# Fitting a nanobody to a DUF3846 protein from Burkholderia

How do you cover a greasy patch that has charges around its rim? That is the problem posed by our target, a DUF3846 domain-containing protein from Burkholderia. Its helices and strands present leucine, methionine and valine close to glutamate and arginine, and a binder has to accommodate both kinds of chemistry.

Here is the target: MVEVVRVNAQRETLALEGLTEFEILRALQNAVGGYIQVLRLRDGSIMVANEDGDIRNLPYNALASGLAGDQIVGDVVVMSDAEMRKYMGD

And here is our starting nanobody: QVQLAESGGGLVQPGGSLRLSCSASGGNFAFYTLGWYRQAPGKQRELVASILGFDDDRTNYADSVKGRFTISRDNVEKRVYLEMNNLKPEDTAVYYCNAKFLDVDYWGQGTQVTVSS

Structure prediction before any mutation:
């Protein structure tokens, strides 16, 4: 399940099925509030985070940071490796 | 899997220009951070220029090439370019195309650039 993990600890499903590559990119950008970076997590899943989060002083995301084992700021998207391959083309 | 192929290298006089091209096949090219690296004999491979993926397109350059080199990408044709102007003997190296996604780097075979009078 592709999910948005918000700084307020809410989790929301992000629907990507049927979208084009461009629409998927825009959905990811909208979810994190800007340009994106991608990180591989220790369990093999993928986290999509704001590329400029530190520079923009986005708030700490405790759930995301726990998942990543590193400091994560802002709202993020989390997906499995299989979902990443399906929606991001690898 | 991404496969990369460089072209455009050669011999040029100091002050001259070259345009390197790198073609890519496979993968979602628009998502990759792309770069040009170079390696002179006896030296470590160093970053020359990079351009962010995901339609960000912000660029970064080594200090030694700023103002002389320009990286660009064409996501439709799946190509990345390095336009090199005012070339100097110290730019002599093998130039490598790189594509990066997550924890994986893809590399081309390299193209030789030689700047000599």
């Amino acid at each position: 399940m592709v999910e948005v993990v918000r700084v307020n600890a809410q989790r929301e499903t992000l629907a990507l099925e049927g979208l084009t590559e461009f629409e998927i990119l825009r959905a990811l950008q909208n979810a994190v509030g800007g340009y994106i970076q991608v990180l591989r997590l220790r369990d093999g899943s993928i986290m999509v985070a704001n590329e400029d989060g530190d520079i923009r002083n986005l708030p700490y995301n405790a759930l995301a940071s726990g998942l990543a084992g590193d400091q994560i700021v802002g709202d993020v998207v989390v997906m499995s490796d299989a979902e990443m391959r399906k929606y991001m083309g690898d | 899997q991404v496969q990369l192929a460089e072209s455009g290298g050669g011999l040029v006089q100091p002050g001259g220009s070259l345009r390197l091209s790198c073609s890519a096949s496979g993968g979602n090219f628009a998502f990759y951070t792309l770069g040009w690296y170079r390696q002179a004999p006896g030296k470590q491979r160093e970053l020359v220029a990079s351009i962010l993926g995901f339609d960000d397109d912000r660029t970064n350059y080594a200090d030694s090439v700023k103002g002389r080199f320009t990286i660009s990408r064409d996501n439709v044709e799946k190509r990345v370019y390095l336009e090199m102007n005012n070339l100097k003997p110290e730019d002599t190296a093998v130039y490598y195309c790189n594509a990066k996604f997550l924890d994986v780097d893809y590399w081309g075979q390299g193209t030789q650039v030689t700047v000599s009078s």

Every structure and outcome you will meet is computed rather than measured. Numbering runs sequentially along each chain, with no antibody scheme.

At the outset, the binder's F31, F54, F101 and L102 lie against nonpolar target residues, while its D103 forms a salt bridge with the target's R40. Each step makes substitutions in the best design so far, the incumbent, and is judged against it.

## N28K

Here N28K raises predicted binding. The asparagine, in CDR1, touches the target's E21 and G89 and hydrogen-bonds to the backbone of M88. Lysine instead lies along E21, Y87 and M88, and the binder's Q1 gains a backbone hydrogen bond to the target's D90. A long, positively charged side chain plausibly suits this acidic neighbourhood. We carry K28 forward.

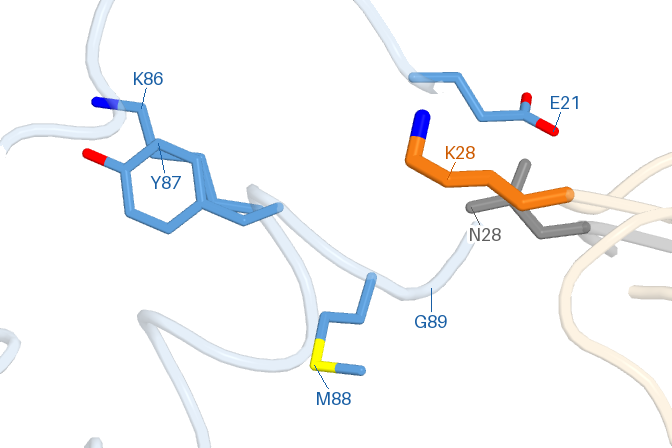
N28K near the target's E21, Y87 and M88, with the old side chain gray, the new one orange and target residues blue. These views use one predicted model apiece and draw its polar contacts as dashes; the text counts only contacts that most of the models share.

## D55N

Adding D55N to the binder should make binding much weaker. This CDR2 aspartate rests against the target's L25, whereas asparagine only grazes Q29. Despite some gains elsewhere, the binder's F54 loses the target's M88, and its L102 loses L39 and I46. Removing the charge may shift how the whole binder sits. We keep the incumbent.

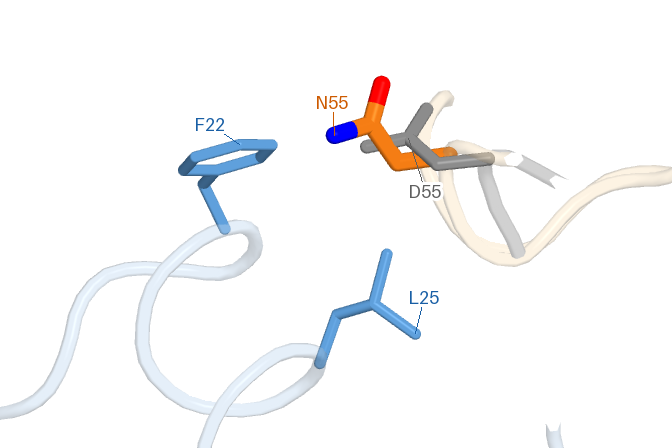
D55N with the target's F22 and L25.

## F101I

F101I appears, in the model, to impair binding to the target. From CDR3, phenylalanine spans the target's M84 and M88, while isoleucine reaches only M88. Both are hydrophobic, so the likely difficulty is shape: isoleucine is shorter and branches close to the backbone. F101 stays.

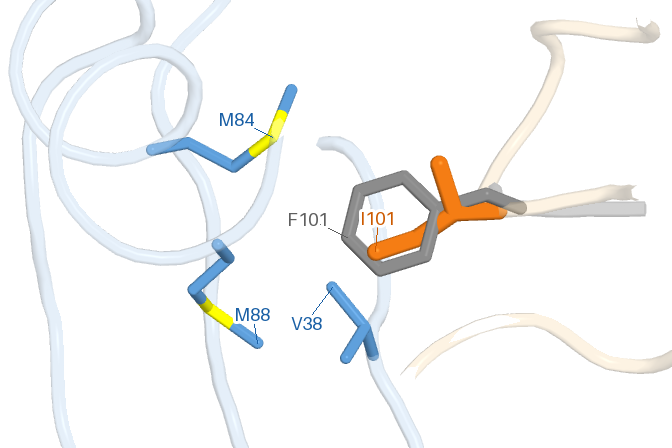
F101I beside the target's V38, M84 and M88.

## L52I

Here L52I sharply lowers predicted binding. Either isomer makes only glancing contact from CDR2 with the target's E51, so the local contacts don't explain it. Elsewhere, CDR1 rearranges against the target's E21 and F22, and the binder's Q1 and F54 lose backbone hydrogen bonds. We keep the leucine.

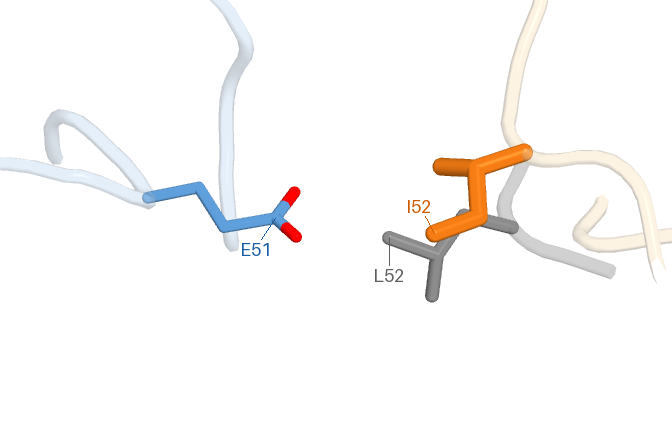
L52I near the target's E51.

## Y32D

Adding Y32D should make binding far weaker. The CDR1 tyrosine hydrogen-bonds to the target's D90; with aspartate, the binder cannot be placed reliably, so we have no new contacts to read. Putting one carboxylate near another is a plausible cause, as is losing the ring. Y32 remains.

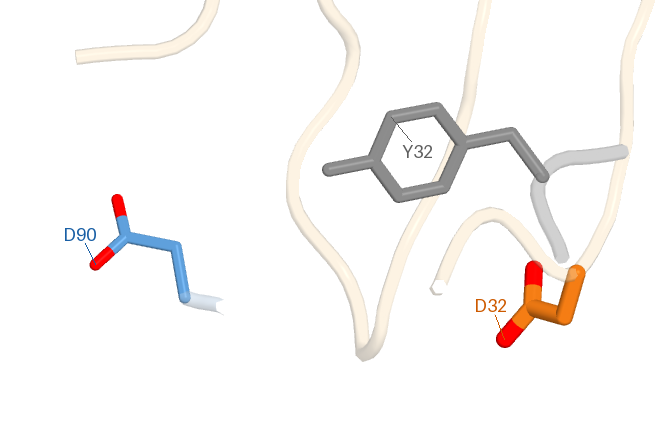
Y32D with the target's D90.

## G27L/L52R/F54N/D103Y

G27L/L52R/F54N/D103Y appears to impair modelled binding severely. In CDR1, position 27 loses its backbone hydrogen bond to the target's D90. In CDR2, R52 gains a salt bridge with the target's E51, and N54 gives up contact with L25, V38 and M88 while adding hydrogen bonds to Q29 and the I36 backbone. In CDR3, Y103 replaces the salt bridge to the target's R40 with a hydrogen bond and packing.

Several of those contacts look attractive, yet the combination fares badly, and we cannot blame any single substitution. We keep none.

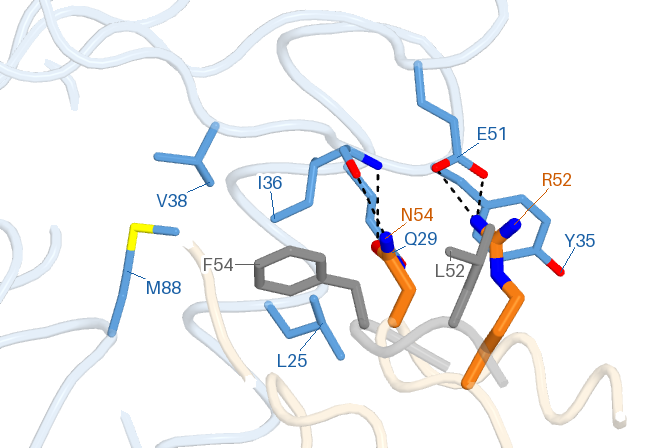
F54N and L52R with target residues including Q29, Y35, I36 and E51.

## A30V/F54N/D55N/F101L

Here A30V/F54N/D55N/F101L raises predicted binding. In CDR1, alanine hardly reaches the target's E21, but valine settles against E21 and L25 and hydrogen-bonds to E21 through its backbone. N54 again gives up the target's V38 and M88, and its amide bonds to Q29 and the I36 backbone. N55 moves from the target's L25 to Y35 and a hydrogen bond with E51, while L101 keeps both M84 and M88. The binder's K28 also gains hydrogen bonds to the target's backbone at K86 and G89.

Notice that D55N fared badly alone, and F54N was part of a losing set. Context evidently matters, and the credit belongs to the group. This becomes the incumbent.

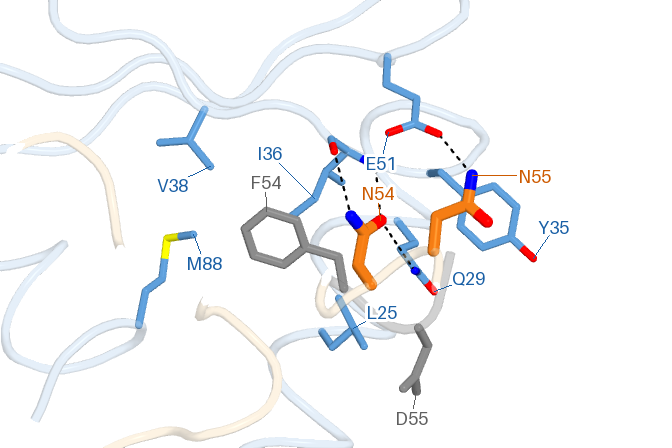
F54N and D55N with target residues including L25, Q29, Y35, I36 and E51.

## L34M

Adding L34M should make binding little different. Neither side chain at this CDR1 position keeps any consistent contact with the target, so exchanging similarly sized hydrophobic residues presumably leaves the interface undisturbed. We stay with L34.

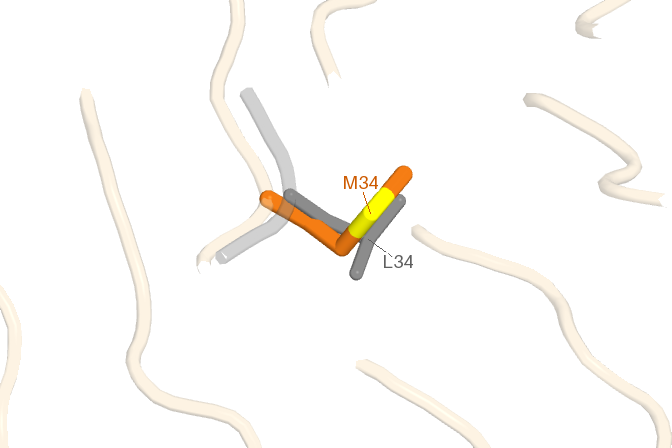
L34M, with no target residue close enough to be drawn.

## V30F

V30F appears to impair predicted binding greatly. Phenylalanine keeps valine's contacts with the target's E21 and L25 and adds F22, but the binder's framework residue N75 loses its own contact with F22. The ring may be too bulky beside this helix, displacing a neighbour to make room. V30 stays.

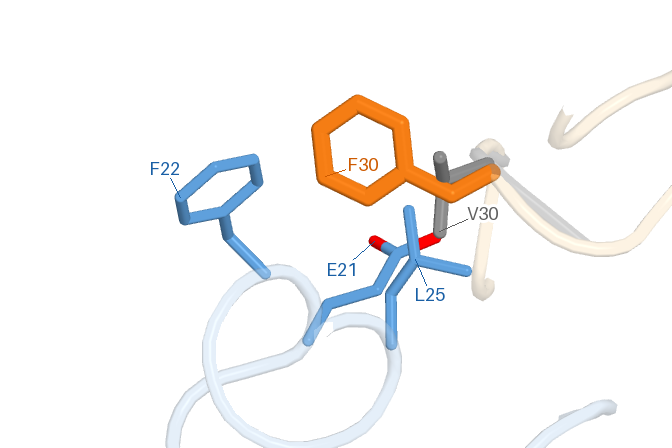
V30F against the target's E21, F22 and L25.

## F31W

Here F31W lowers computed binding by a wide margin. This CDR1 phenylalanine nestles among the target's I24, L25, L28, I36 and M88. Tryptophan touches them all and even hydrogen-bonds to the M88 backbone. But look at its neighbours in the binder: F29 loses its backbone bond to the target's E21, V30 loses L25, and Y32 loses G89. The larger ring probably pushes the loop out of place. We keep F31.

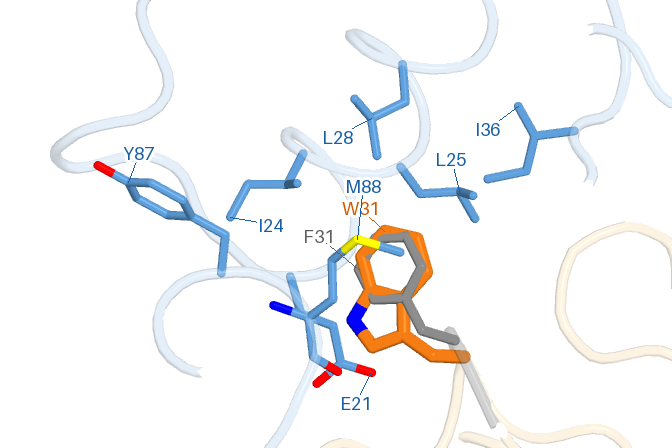
F31W among the target's I24, L25, L28, I36 and M88.

## K28F

Adding K28F should make binding weaker. The ring preserves contact with the target's E21, Y87 and M88, and the backbone bond to G89 survives. What it cannot supply is lysine's amino group, and the hydrogen bonds to the target's backbone at K86 and D90 disappear. The binder's F31 and Y32 lose some packing too. Together with N28K, this suggests the position needs both reach and a polar tip. K28 remains.

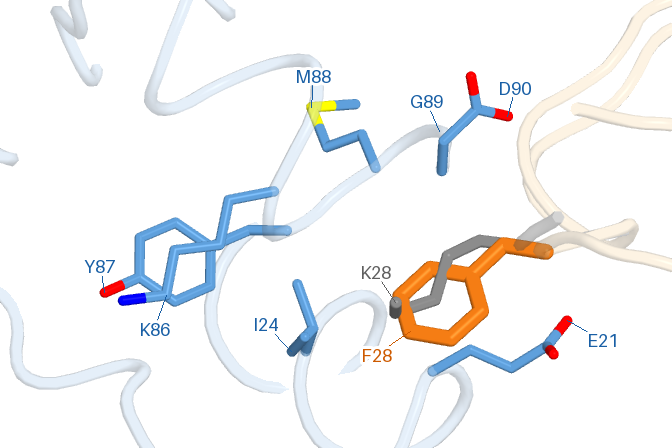
K28F with target residues including E21, K86, Y87, M88 and D90.

## L101W

L101W appears to have essentially no effect on predicted binding. Tryptophan keeps leucine's contacts with the target's M84 and M88, extends to V38, G89 and D90, and hydrogen-bonds to the G89 backbone. Meanwhile, the binder's K28 loses its own bond to G89, F31 loses the target's L28, and L102 loses I46. Gains and losses seem to cancel, and the incumbent stands.

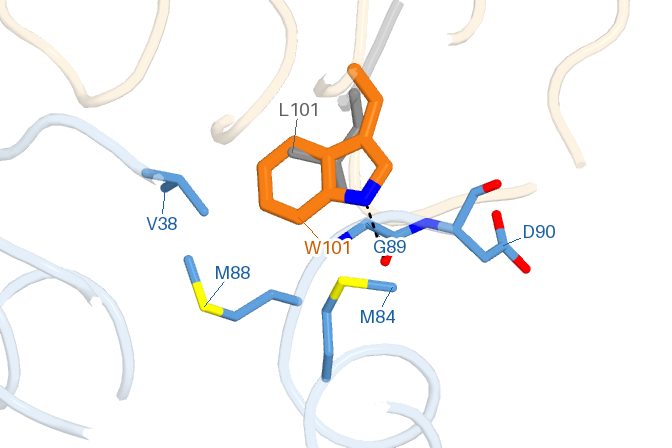
L101W with the target's V38, M84, M88, G89 and D90.

## L101V

Here L101V lowers predicted binding. Valine holds no lasting contact with the target, leaving both methionines, and the binder's F29 loses its backbone bond to the target's E21. Recall isoleucine at this position: both beta-branched residues seem to fall short where leucine, phenylalanine and tryptophan reach. We keep L101.

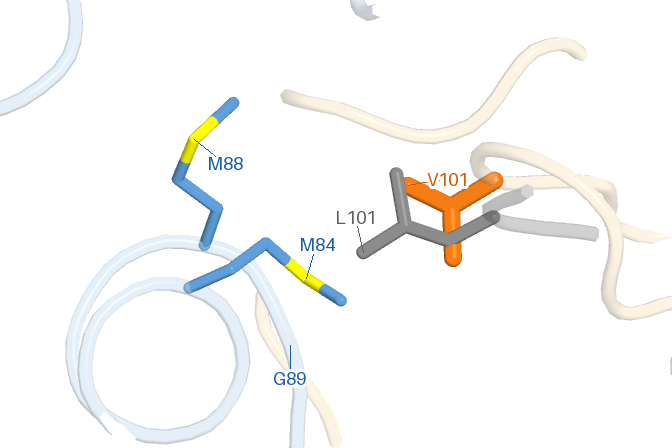
L101V near the target's M84, M88 and G89.

## D56L

Adding D56L should make binding tighter. In the incumbent, this CDR2 aspartate has no regular partner on the target. Leucine lies against the target's Y35 and E51, and the binder's K28 picks up the target's I24. The benefit could come from covering the tyrosine ring, from removing a negative charge near a glutamate, or both. We carry L56 forward.

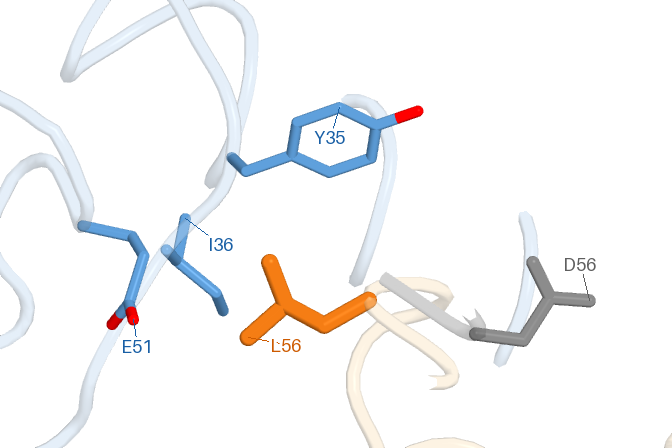
D56L beside the target's Y35, I36 and E51.

## L56G

L56G appears to impair binding in the model. Glycine loses the target's E51 and only brushes Y35. It is just as uncharged as leucine, so the side chain itself probably contributes, although glycine may also loosen the loop. L56 stays.

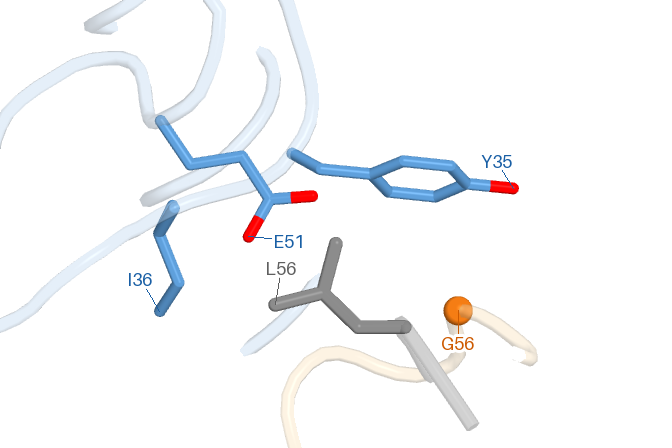
L56G beside the target's Y35, I36 and E51.

## F31I

Here F31I lowers predicted binding steeply. Isoleucine touches the target's I36 and M88 but loses I24, L25 and L28. Some contacts form elsewhere, yet the binder's K28 loses its hydrogen bonds to the target's backbone at G89 and D90. With both a larger and a smaller hydrophobe faring badly, this pocket seems closely matched to phenylalanine, which we keep.

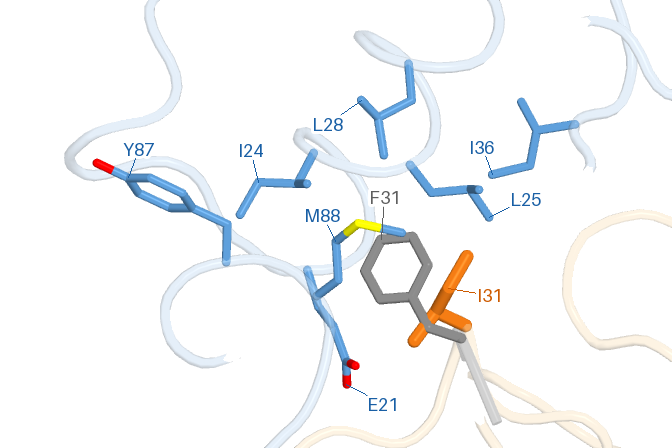
F31I among the target's I24, L25, L28, I36 and M88.

## V30Y/F31H/N54A/L102F

Adding V30Y/F31H/N54A/L102F should make binding far weaker. In the incumbent, V30 and F31 cover the target's helix around L25, N54 touches I36, and L102 lies across V38, L39, R40 and I46. The variant has no trustworthy modelled placement, so we cannot compare contacts. Bulk at 30 and a more polar ring at 31 are reasonable suspects given earlier steps, but neither is isolated. The incumbent holds.

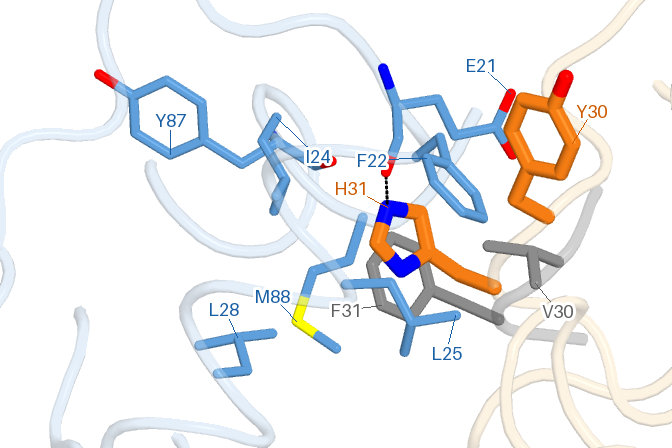
F31H and V30Y with target residues including E21, F22, I24, L25 and M88.

## What this target wants

The best design overall carries N28K/A30V/F54N/D55N/D56L/F101L. It is predicted to bind far better than the start, with a confidently modelled interface.

Here is its sequence: QVQLAESGGGLVQPGGSLRLSCSASGGKFVFYTLGWYRQAPGKQRELVASILGNNLDRTNYADSVKGRFTISRDNVEKRVYLEMNNLKPEDTAVYYCNAKLLDVDYWGQGTQVTVSS

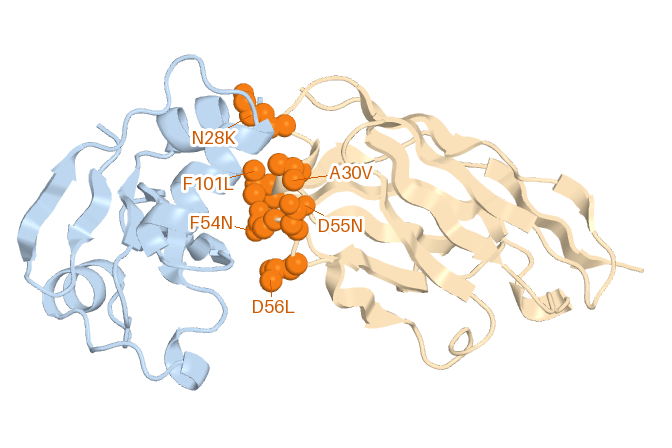
The final complex, with the target pale blue, the binder pale orange and side chains that differ from the start as orange spheres.

The predictions favor an interface built around CDR1. They call for phenylalanine at 31, among the target's I24, L25, L28 and M88, and a compact residue such as valine at 30. Lysine at 28 offers the length and the hydrogen bonds to engage the target's C-terminal backbone, with the binder's Y32 alongside.

In CDR3, they favor a hydrophobe at 101 that spans the target's M84 and M88; leucine is enough. The binder's L102 covers the neighbouring strands and its D103 pairs with the target's R40, though neither is varied alone. In CDR2, they favor leucine at 52 and at 56, the latter against the target's Y35, while the asparagines at 54 and 55 are supported only together with V30 and L101.

On the binder, the predictions argue against a ring at 28 or 30, a larger or smaller hydrophobe at 31, aspartate at 32, isoleucine at 52, glycine or aspartate at 56, and beta-branching at 101. Above all, they favor side chains that fill their own space while leaving their neighbours' contacts intact.